# Changing a nanobody's interface with a phasin

The target is a phasin family protein from Bradyrhizobium.

Target sequence: MKNQMVEVPRDVRELVAKTIDQTEKAFSFFFQQASLALPPSGDLALSFAEQNVATALEYARKLTAAHDMQEVVALQGDFLRKQIEHASKFMREFTPKP

Starting nanobody, numbered sequentially rather than by an antibody scheme: QVQLVESGGGLVQAGGSLRLSCAASGSILHQNAVGWYRQAPGKQRELVAAISTFGHIKYGDFVKGRFTISRGNAKNTVYLQMNSLSVEDTAVYYCAANAFLYSRGDPDYWGQGTQVTVSS

Structure prediction before any mutation:
């Protein structure tokens, strides 16, 4: 696999960054409304969803700043590891406590 | 290695106010739910306030509107504004970070704590 990437024009990078920011604002509004609409029994699932979206947005931001494919592969690995960790912690909430 | 650093503690008279700050050495606070916990001598740690990555907030029952948690503009600092303090609020206050709110497990990261002492 080549260690080079085609350089993305600056205005495209800026547009992608602004799109990520707008997406974050949209999710902030959505989670705020969901928080008002859900009973307290939904708070755990809501918080889990918030964390997953936050992790995905951070991953997207880091990708826009990546300089080579080795960095991209490392970021993908970090993202997958975090997804597995969050899912494991979430599933523990449904495991009977000894 | 991630470190959470609390500041703003100190001595205050009853009825007074303090503002606690929590900063991470990295970007961890904007990727995690953040909580303030306190521990008085001889007592167990208890939740004071927590805020999710998107701003969903939970307070401990004893707070009763006296405290407010918020994130800073850069999302790497979390604040706890404490008003109408009483002697019962005297404790070491810890900043802590966790993957999400309402987890039964312990937070993933803890600060070293900052002392708040309320004199009558």
């Amino acid at each position: 696999m080549k260690n080079q990437m085609v350089e993305v024009p600056r205005d495209v990078r800026e547009l992608v960054a602004k799109t990520i920011d707008q997406t974050e604002k949209a999710f902030s509004f959505f989670f705020q409304q969901a928080s008002l609409a859900l009973p307290p029994s939904g708070d755990l699932a809501l918080s889990f969803a918030e964390q997953n979206v936050a992790t995905a947005l951070e991953y997207a931001r880091k990708l826009t700043a990546a300089h080579d494919m080795q960095e991209v592969v490392a970021l993908q690995g970090d993202f997958l590891r975090k997804q597995i960790e969050h899912a494991s912690k979430f599933m523990r909430e449904f495991t009977p406590k000894p | 290695q991630v470190q959470l650093v609390e500041s703003g503690g100190g001595l205050v008279q009853a009825g007074g106010s303090l503002r606690l700050s929590c900063a991470a050495s990295g970007s961890i606070l904007h990727q995690n739910a953040v909580g303030w916990y306190r521990q008085a001598p001889g007592k167990q740690r208890e939740l004071v306030a927590a805020i999710s990555t998107f701003g969903h907030i939970k307070y401990g029952d004893f707070v009763k509107g006296r405290f407010t948690i918020s994130r800073g503009n850069a999302k790497n600092t979390v604040y706890l504004q404490m008003n109408s303090l009483s002697v019962e609020d005297t404790a070491v206050y810890y900043c802590a970070a966790n993957a999400f709110l309402y987890s039964r497990g312990d937070p993933d990261y803890w600060g070293q704590g900052t002392q708040v002492t309320v004199s009558s």

All structures and binding outcomes here are computed, not measured.

## T53->V and L101->M

Binder T53, in CDR2, rests against target A54, while L101, in CDR3, touches target S47 and bonds to it through the backbone. Are T53->V and L101->M expected to increase affinity?

Yes, an increase is expected, and both are carried forward. V53 adds target E50 and Q51, and M101 keeps the backbone bond. Replacing a hydroxyl with a methyl may improve packing, though either change could be responsible.

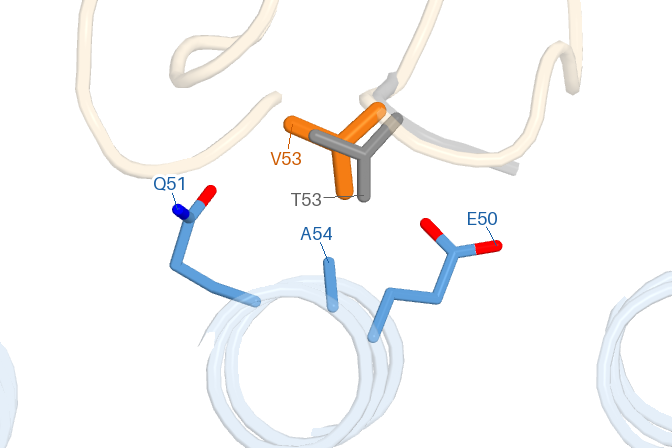
T53->V beside target E50, Q51 and A54, with the old side chain gray, the new orange and target residues blue. Only one of the repeated predictions is pictured each time, with dashes for its possible hydrogen bonds; the text counts only contacts that most of the models share.

## H30->A and A99->E

Binder H30 grazes target E58, and A99 grazes target S47, Q51, H86 and K89. Do H30->A and A99->E make the binder less effective?

No, it is predicted to be about equally effective, and neither is kept. E99 hydrogen-bonds to target H86 and pairs with K89, while A30 has no lasting contact. The new bonds may only repay the cost of shedding water.

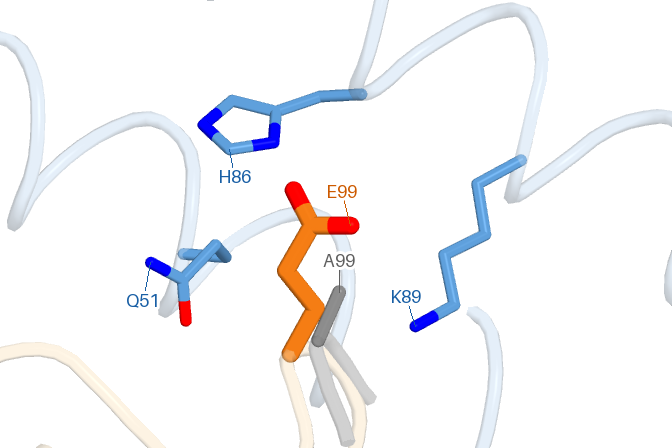
A99->E beside target Q51, H86 and K89.

## F54->H and F100->Y

Binder F54 sits among target F27, F31 and V53, and F100 among target L44, F48 and F90. Do F54->H and F100->Y help or harm?

They greatly harm predicted binding. The mutant cannot be placed reliably, so its contacts are unknown. Both changes bring polar atoms to greasy patches, a plausible cost.

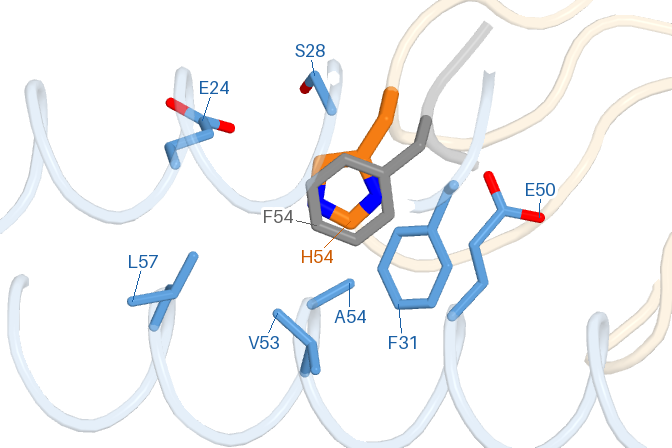
F54->H near target F31, V53 and L57.

## H56->Q and F100->N

Binder H56 hydrogen-bonds to target E50, and F100 lies against target F48 and F90. With H56->Q and F100->N, is the binder better, worse or equivalent?

Worse, by prediction, and no dependable pose emerges. Small, polar asparagine probably replaces the ring poorly, though glutamine may share the blame.

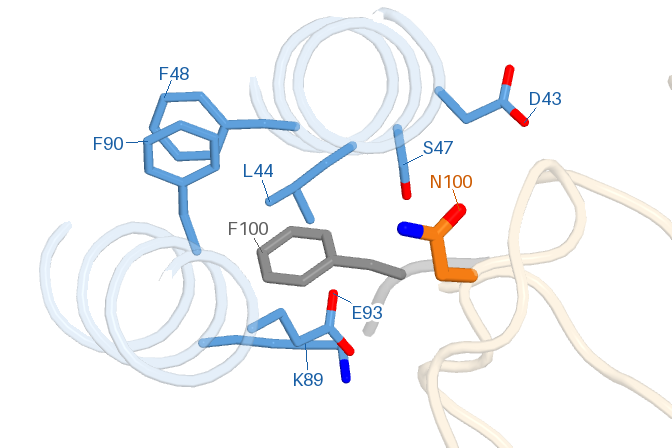
F100->N near target L44, F48 and F90.

## N98->D and F100->M

Binder N98 brushes target K89, while F100 fills the patch around target F48 and F90. Are N98->D and F100->M an upgrade over the running best?

No, the prediction is a sideways move, and neither is kept. D98 forms a salt bridge with target K89, and M100 retains target L44, K89 and F90. Methionine may be an adequate greasy substitute, or the bridge may offset lost packing.

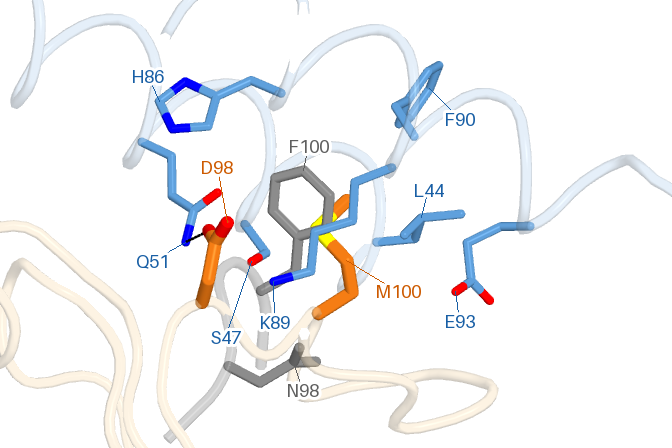
F100->M and N98->D near target L44, K89 and F90.

## S103->I and R104->T

Binder S103 and R104 both hydrogen-bond to target E93. Should we expect S103->I and R104->T to raise affinity?

Yes, a rise is expected, and both join the running best. The pose shifts: the new residues only skim the area around target D43, while binder H56 gains a hydrogen bond to D43. The benefit may come from reseating the whole binder.

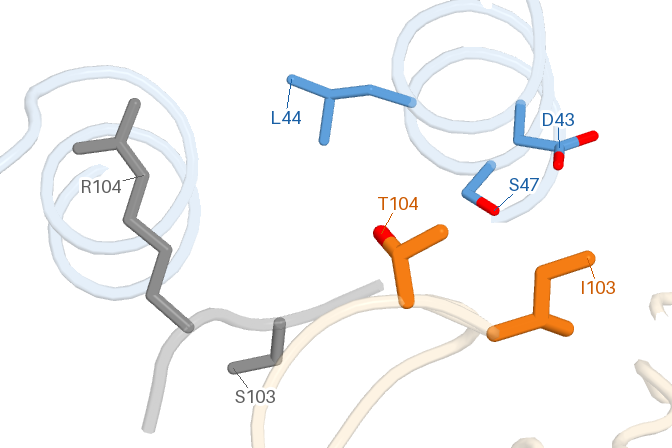
R104->T and S103->I near target D43, L44 and S47, with the old binder laid onto the new pose.

## M101->T and I103->T

Binder M101 lies against target E50 and Q51, with backbone bonds to S47 and Q51; binder I103 makes only glancing contact. Do M101->T and I103->T make binding less effective?

Yes, it is predicted to be less effective. T103 bonds to target E93, but T101 keeps only the S47 bond, and a shifted pose takes binder H56 off target D43 and L46. Those losses may outweigh the gains.

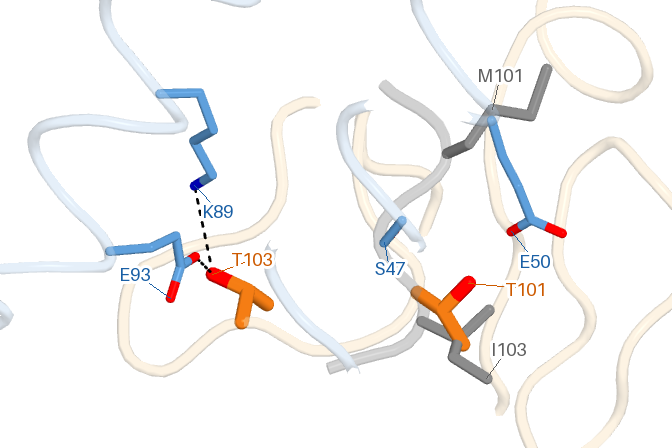
M101->T and I103->T near target S47, E50 and E93, with the old binder laid onto the new pose.

## S52->R and F54->G

Binder S52 hydrogen-bonds to target E50, and F54 covers target S28, F31 and A54. Will S52->R and F54->G help or hurt?

They hurt predicted binding badly, leaving no trustworthy pose. Glycine removes the ring's packing surface, and arginine may crowd a site that suits serine.

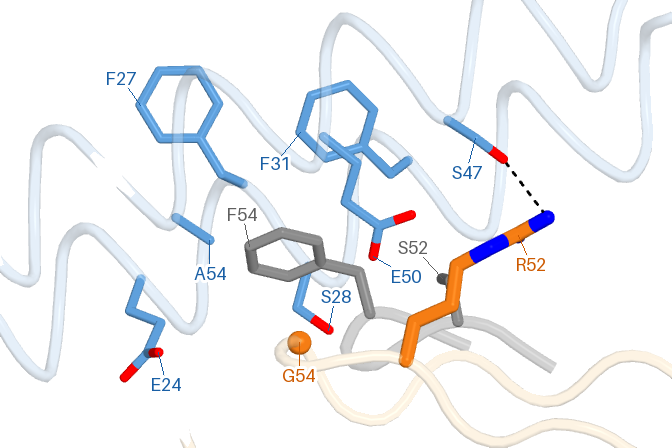
F54->G and S52->R near target F27, F31 and E50.

## Q31->Y and F100->H

Binder Q31, in CDR1, hydrogen-bonds to target E58, and F100 now meets target Q51, E85, H86 and K89. Do Q31->Y and F100->H give a better, worse or equivalent binder?

A far worse one, as modelled. Y31 leans on target A54 and E58, but H100 retains only K89, and binder H56 loses target D43. Histidine may be too polar here, although its effect is not isolated.

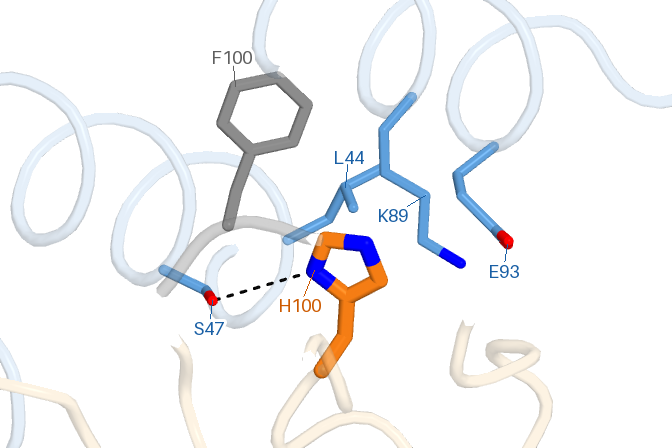
F100->H near target L44, S47 and K89, with the old binder laid onto the new pose.

## S52->K and F54->L

Binder S52 bonds to target E50, beside the F54 ring on target F31. Are S52->K and F54->L an upgrade?

No, they are a large predicted downgrade. K52 touches target E50 without a hydrogen bond, and the pose shifts, separating binder H56 from target D43. L54 still reaches the greasy patch, so losing serine's bond may be part of the cost.

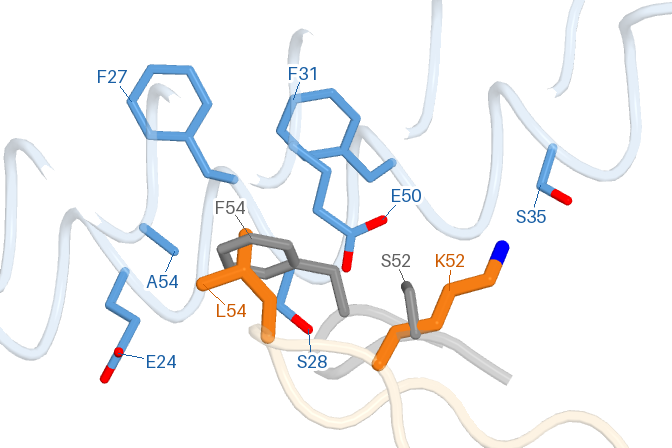
F54->L and S52->K near target F27, F31 and E50.

## F54->N and Y102->M

Binder F54 covers target F31, while Y102 sits among target L44, F48 and F90 and bonds to H86. Are F54->N and Y102->M expected to increase affinity?

No, a large decrease is expected, and the pose is uncertain. Removing an aromatic ring from each hydrophobic patch may leave too little to anchor the binder.

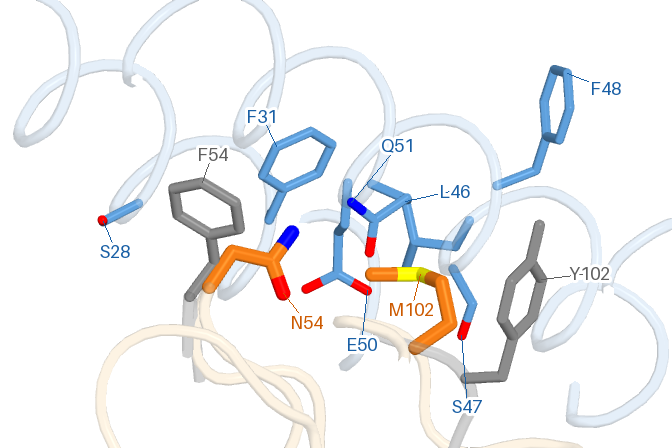
Y102->M and F54->N near target F31, F48 and E50, with the mutant laid onto the earlier pose.

## F54->Y and M101->S

Binder F54 touches target S28 and F31, and M101 touches target E50 and Q51. Do F54->Y and M101->S render the binder less effective?

No, computed binding is about the same, and the running best stands. Y54 preserves the ring's packing and hydrogen-bonds to target E24, while S101 bonds to target E50. Tyrosine may be tolerated because its hydroxyl finds a partner.

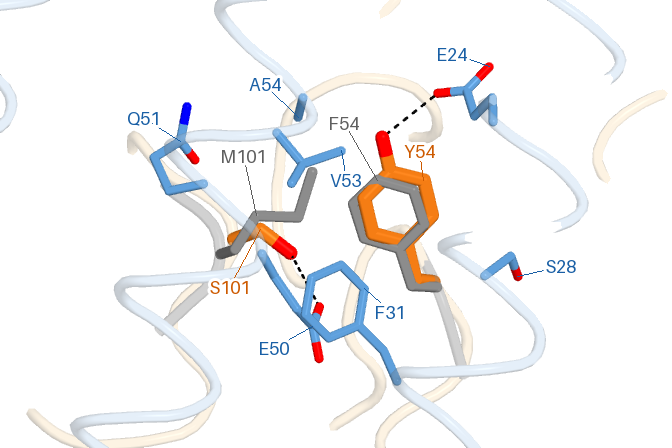
F54->Y and M101->S near target E24, F31 and E50.

## H56->I and I103->S

Binder H56 hydrogen-bonds to target D43 and E50 and touches S35 and L46; binder I103 skims target D43 and S47. Do H56->I and I103->S help or harm?

They help predicted binding, and both are carried forward. In a shifted pose, I56 nestles against target F31, Q32, S35 and L46, and S103 regains its bond to target E93. Broader hydrophobic cover, the restored bond or both could explain the gain.

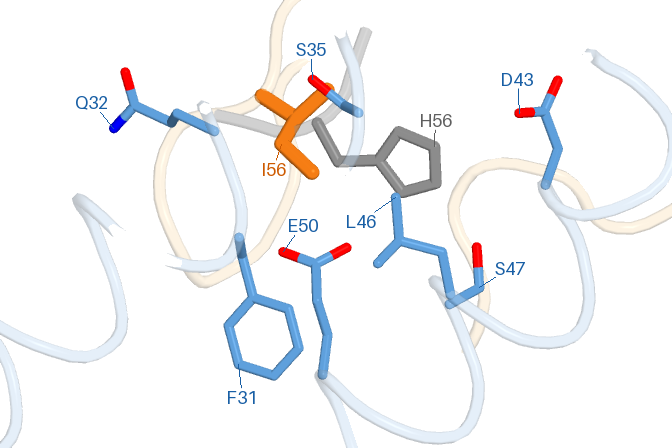
H56->I near target F31, Q32, S35 and L46.

## S52->R and A99->L

Binder S52 still bonds to target E50, and A99 rests on target K89. Do S52->R and A99->L leave the binder better, worse or equivalent?

Far worse, by prediction. R52 forms salt bridges with target D43 and E50, yet L99 scarcely meets target K89, and binder N98 loses its bond there. Extra bulk may disturb a close fit.

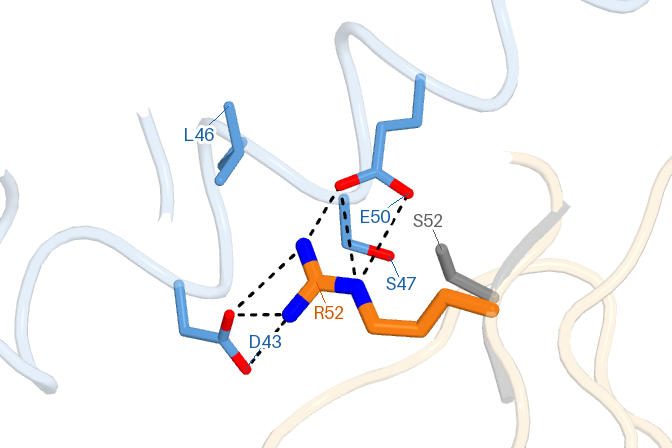
S52->R near target D43 and E50.

## F54->L and Y102->R

Binder F54 reaches target V53 and L57, and Y102 now lies against target D43. Do F54->L and Y102->R improve on the running best?

No, a downgrade is predicted. R102 gains a salt bridge with target D43, but L54 misses target V53 and L57. Leucine may fill this patch less completely than a ring.

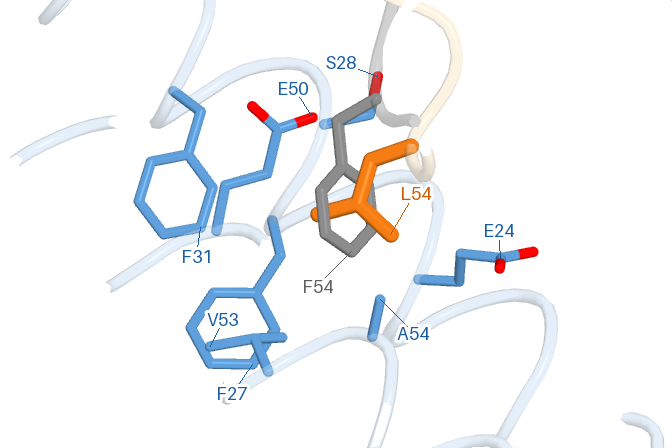
F54->L near target F27, F31 and V53.

## Q31->H and F100->Y

Binder Q31 touches target E58 and makes a backbone bond to Q51; binder F100 is back among target L44, F48 and F90. Should Q31->H and F100->Y raise affinity?

No, a steep fall is expected. H31 bonds to target E58 but loses Q51, while Y100 keeps most packing and bonds to the backbone of target H86. Burying a hydroxyl may be costly, but the contacts do not explain so large a loss.

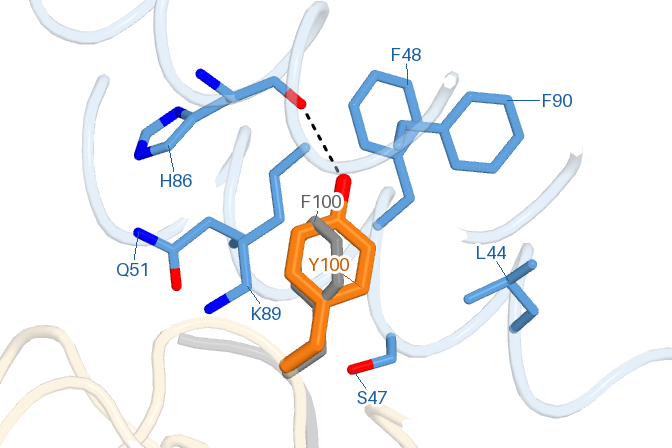
F100->Y near target F48, H86 and F90.

## Y102->F and S103->Y

Binder Y102 touches target D43 and makes a backbone bond to S47, and binder S103 bonds to target E93. Do Y102->F and S103->Y make the binder less effective?

Yes, less effective, as modelled. F102 stays on target D43 and Y103 lies against target K89 and E93, but both hydrogen bonds disappear. That loss may outweigh a new bond from binder T104 to E93.

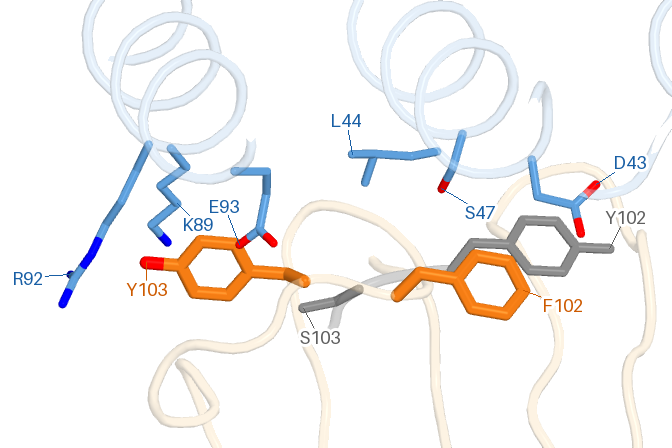
Y102->F and S103->Y near target D43, S47, K89 and E93.

## H30->G and T104->N

Binder H30 brushes target E58, and the T104 backbone bonds to target E93. Do H30->G and T104->N help or harm?

Neither, really, in the prediction, so they are not kept. G30 has no lasting contact, and N104 only grazes E93. The lost contacts may contribute little.

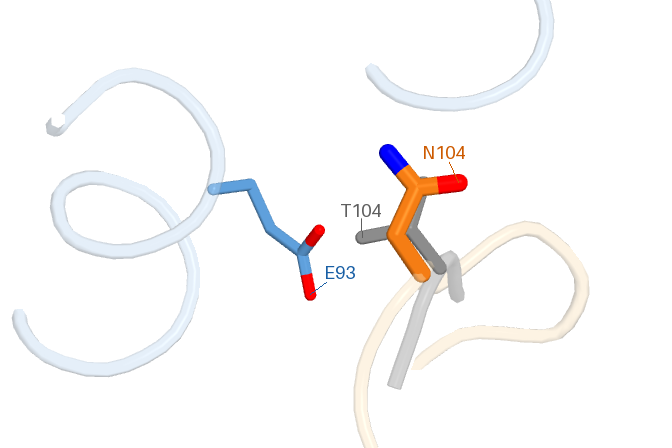
T104->N beside target E93.

## A99->E and T104->R

Binder A99 touches target K89, and T104 has its backbone bond to target E93. Are A99->E and T104->R an upgrade?

No, they are a predicted downgrade. E99 bonds to target H86 and R104 keeps the backbone bond, but binder V53 loses target E50, and Y102 loses its bond to target S47. The longer, charged side chains may unsettle their neighbours.

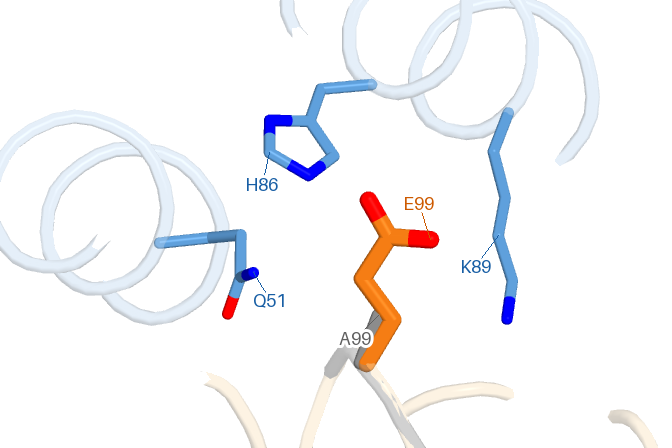
A99->E near target Q51, H86 and K89.

## The final design

The overall best carries T53->V, H56->I, L101->M and R104->T. It is predicted to bind far better than the start, with moderate confidence in its interface.

Final sequence: QVQLVESGGGLVQAGGSLRLSCAASGSILHQNAVGWYRQAPGKQRELVAAISVFGIIKYGDFVKGRFTISRGNAKNTVYLQMNSLSVEDTAVYYCAANAFMYSTGDPDYWGQGTQVTVSS

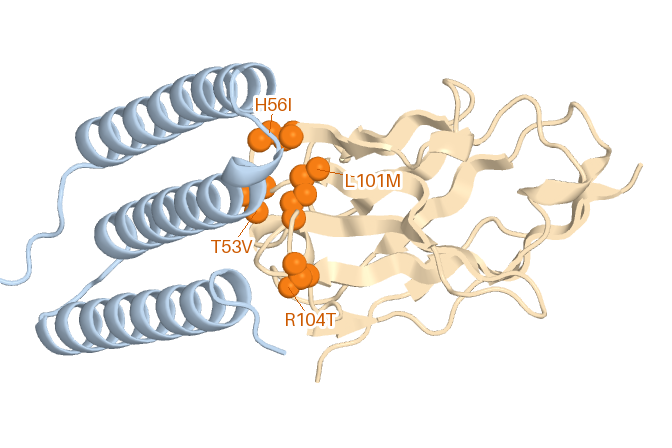
The final complex, with the target pale blue, the binder pale orange and side chains that differ from the start as orange spheres.

## What this target wants

Because changes came in pairs, preferences at single positions are inferences. The predictions favor covering two hydrophobic patches. Binder position 54 suits phenylalanine or tyrosine against target F27, F31 and V53, flanked by nonpolar binder V53 and I56. Position 100 suits phenylalanine against target L44, F48 and F90, with methionine tolerated alongside D98.

Around these anchors, the predictions favor serine at binder 52 and 103, bonding to target E50 and E93, and backbone bonds from binder Q31 to target Q51 and from M101 and Y102 to target S47. Position 104 seems to suit a modest, neutral side chain.

They disfavor long, positive residues at 52, smaller replacements at 54 and polar groups at 100. Added salt bridges are no shortcut: none of the mutants whose new side chains formed one improves predicted binding.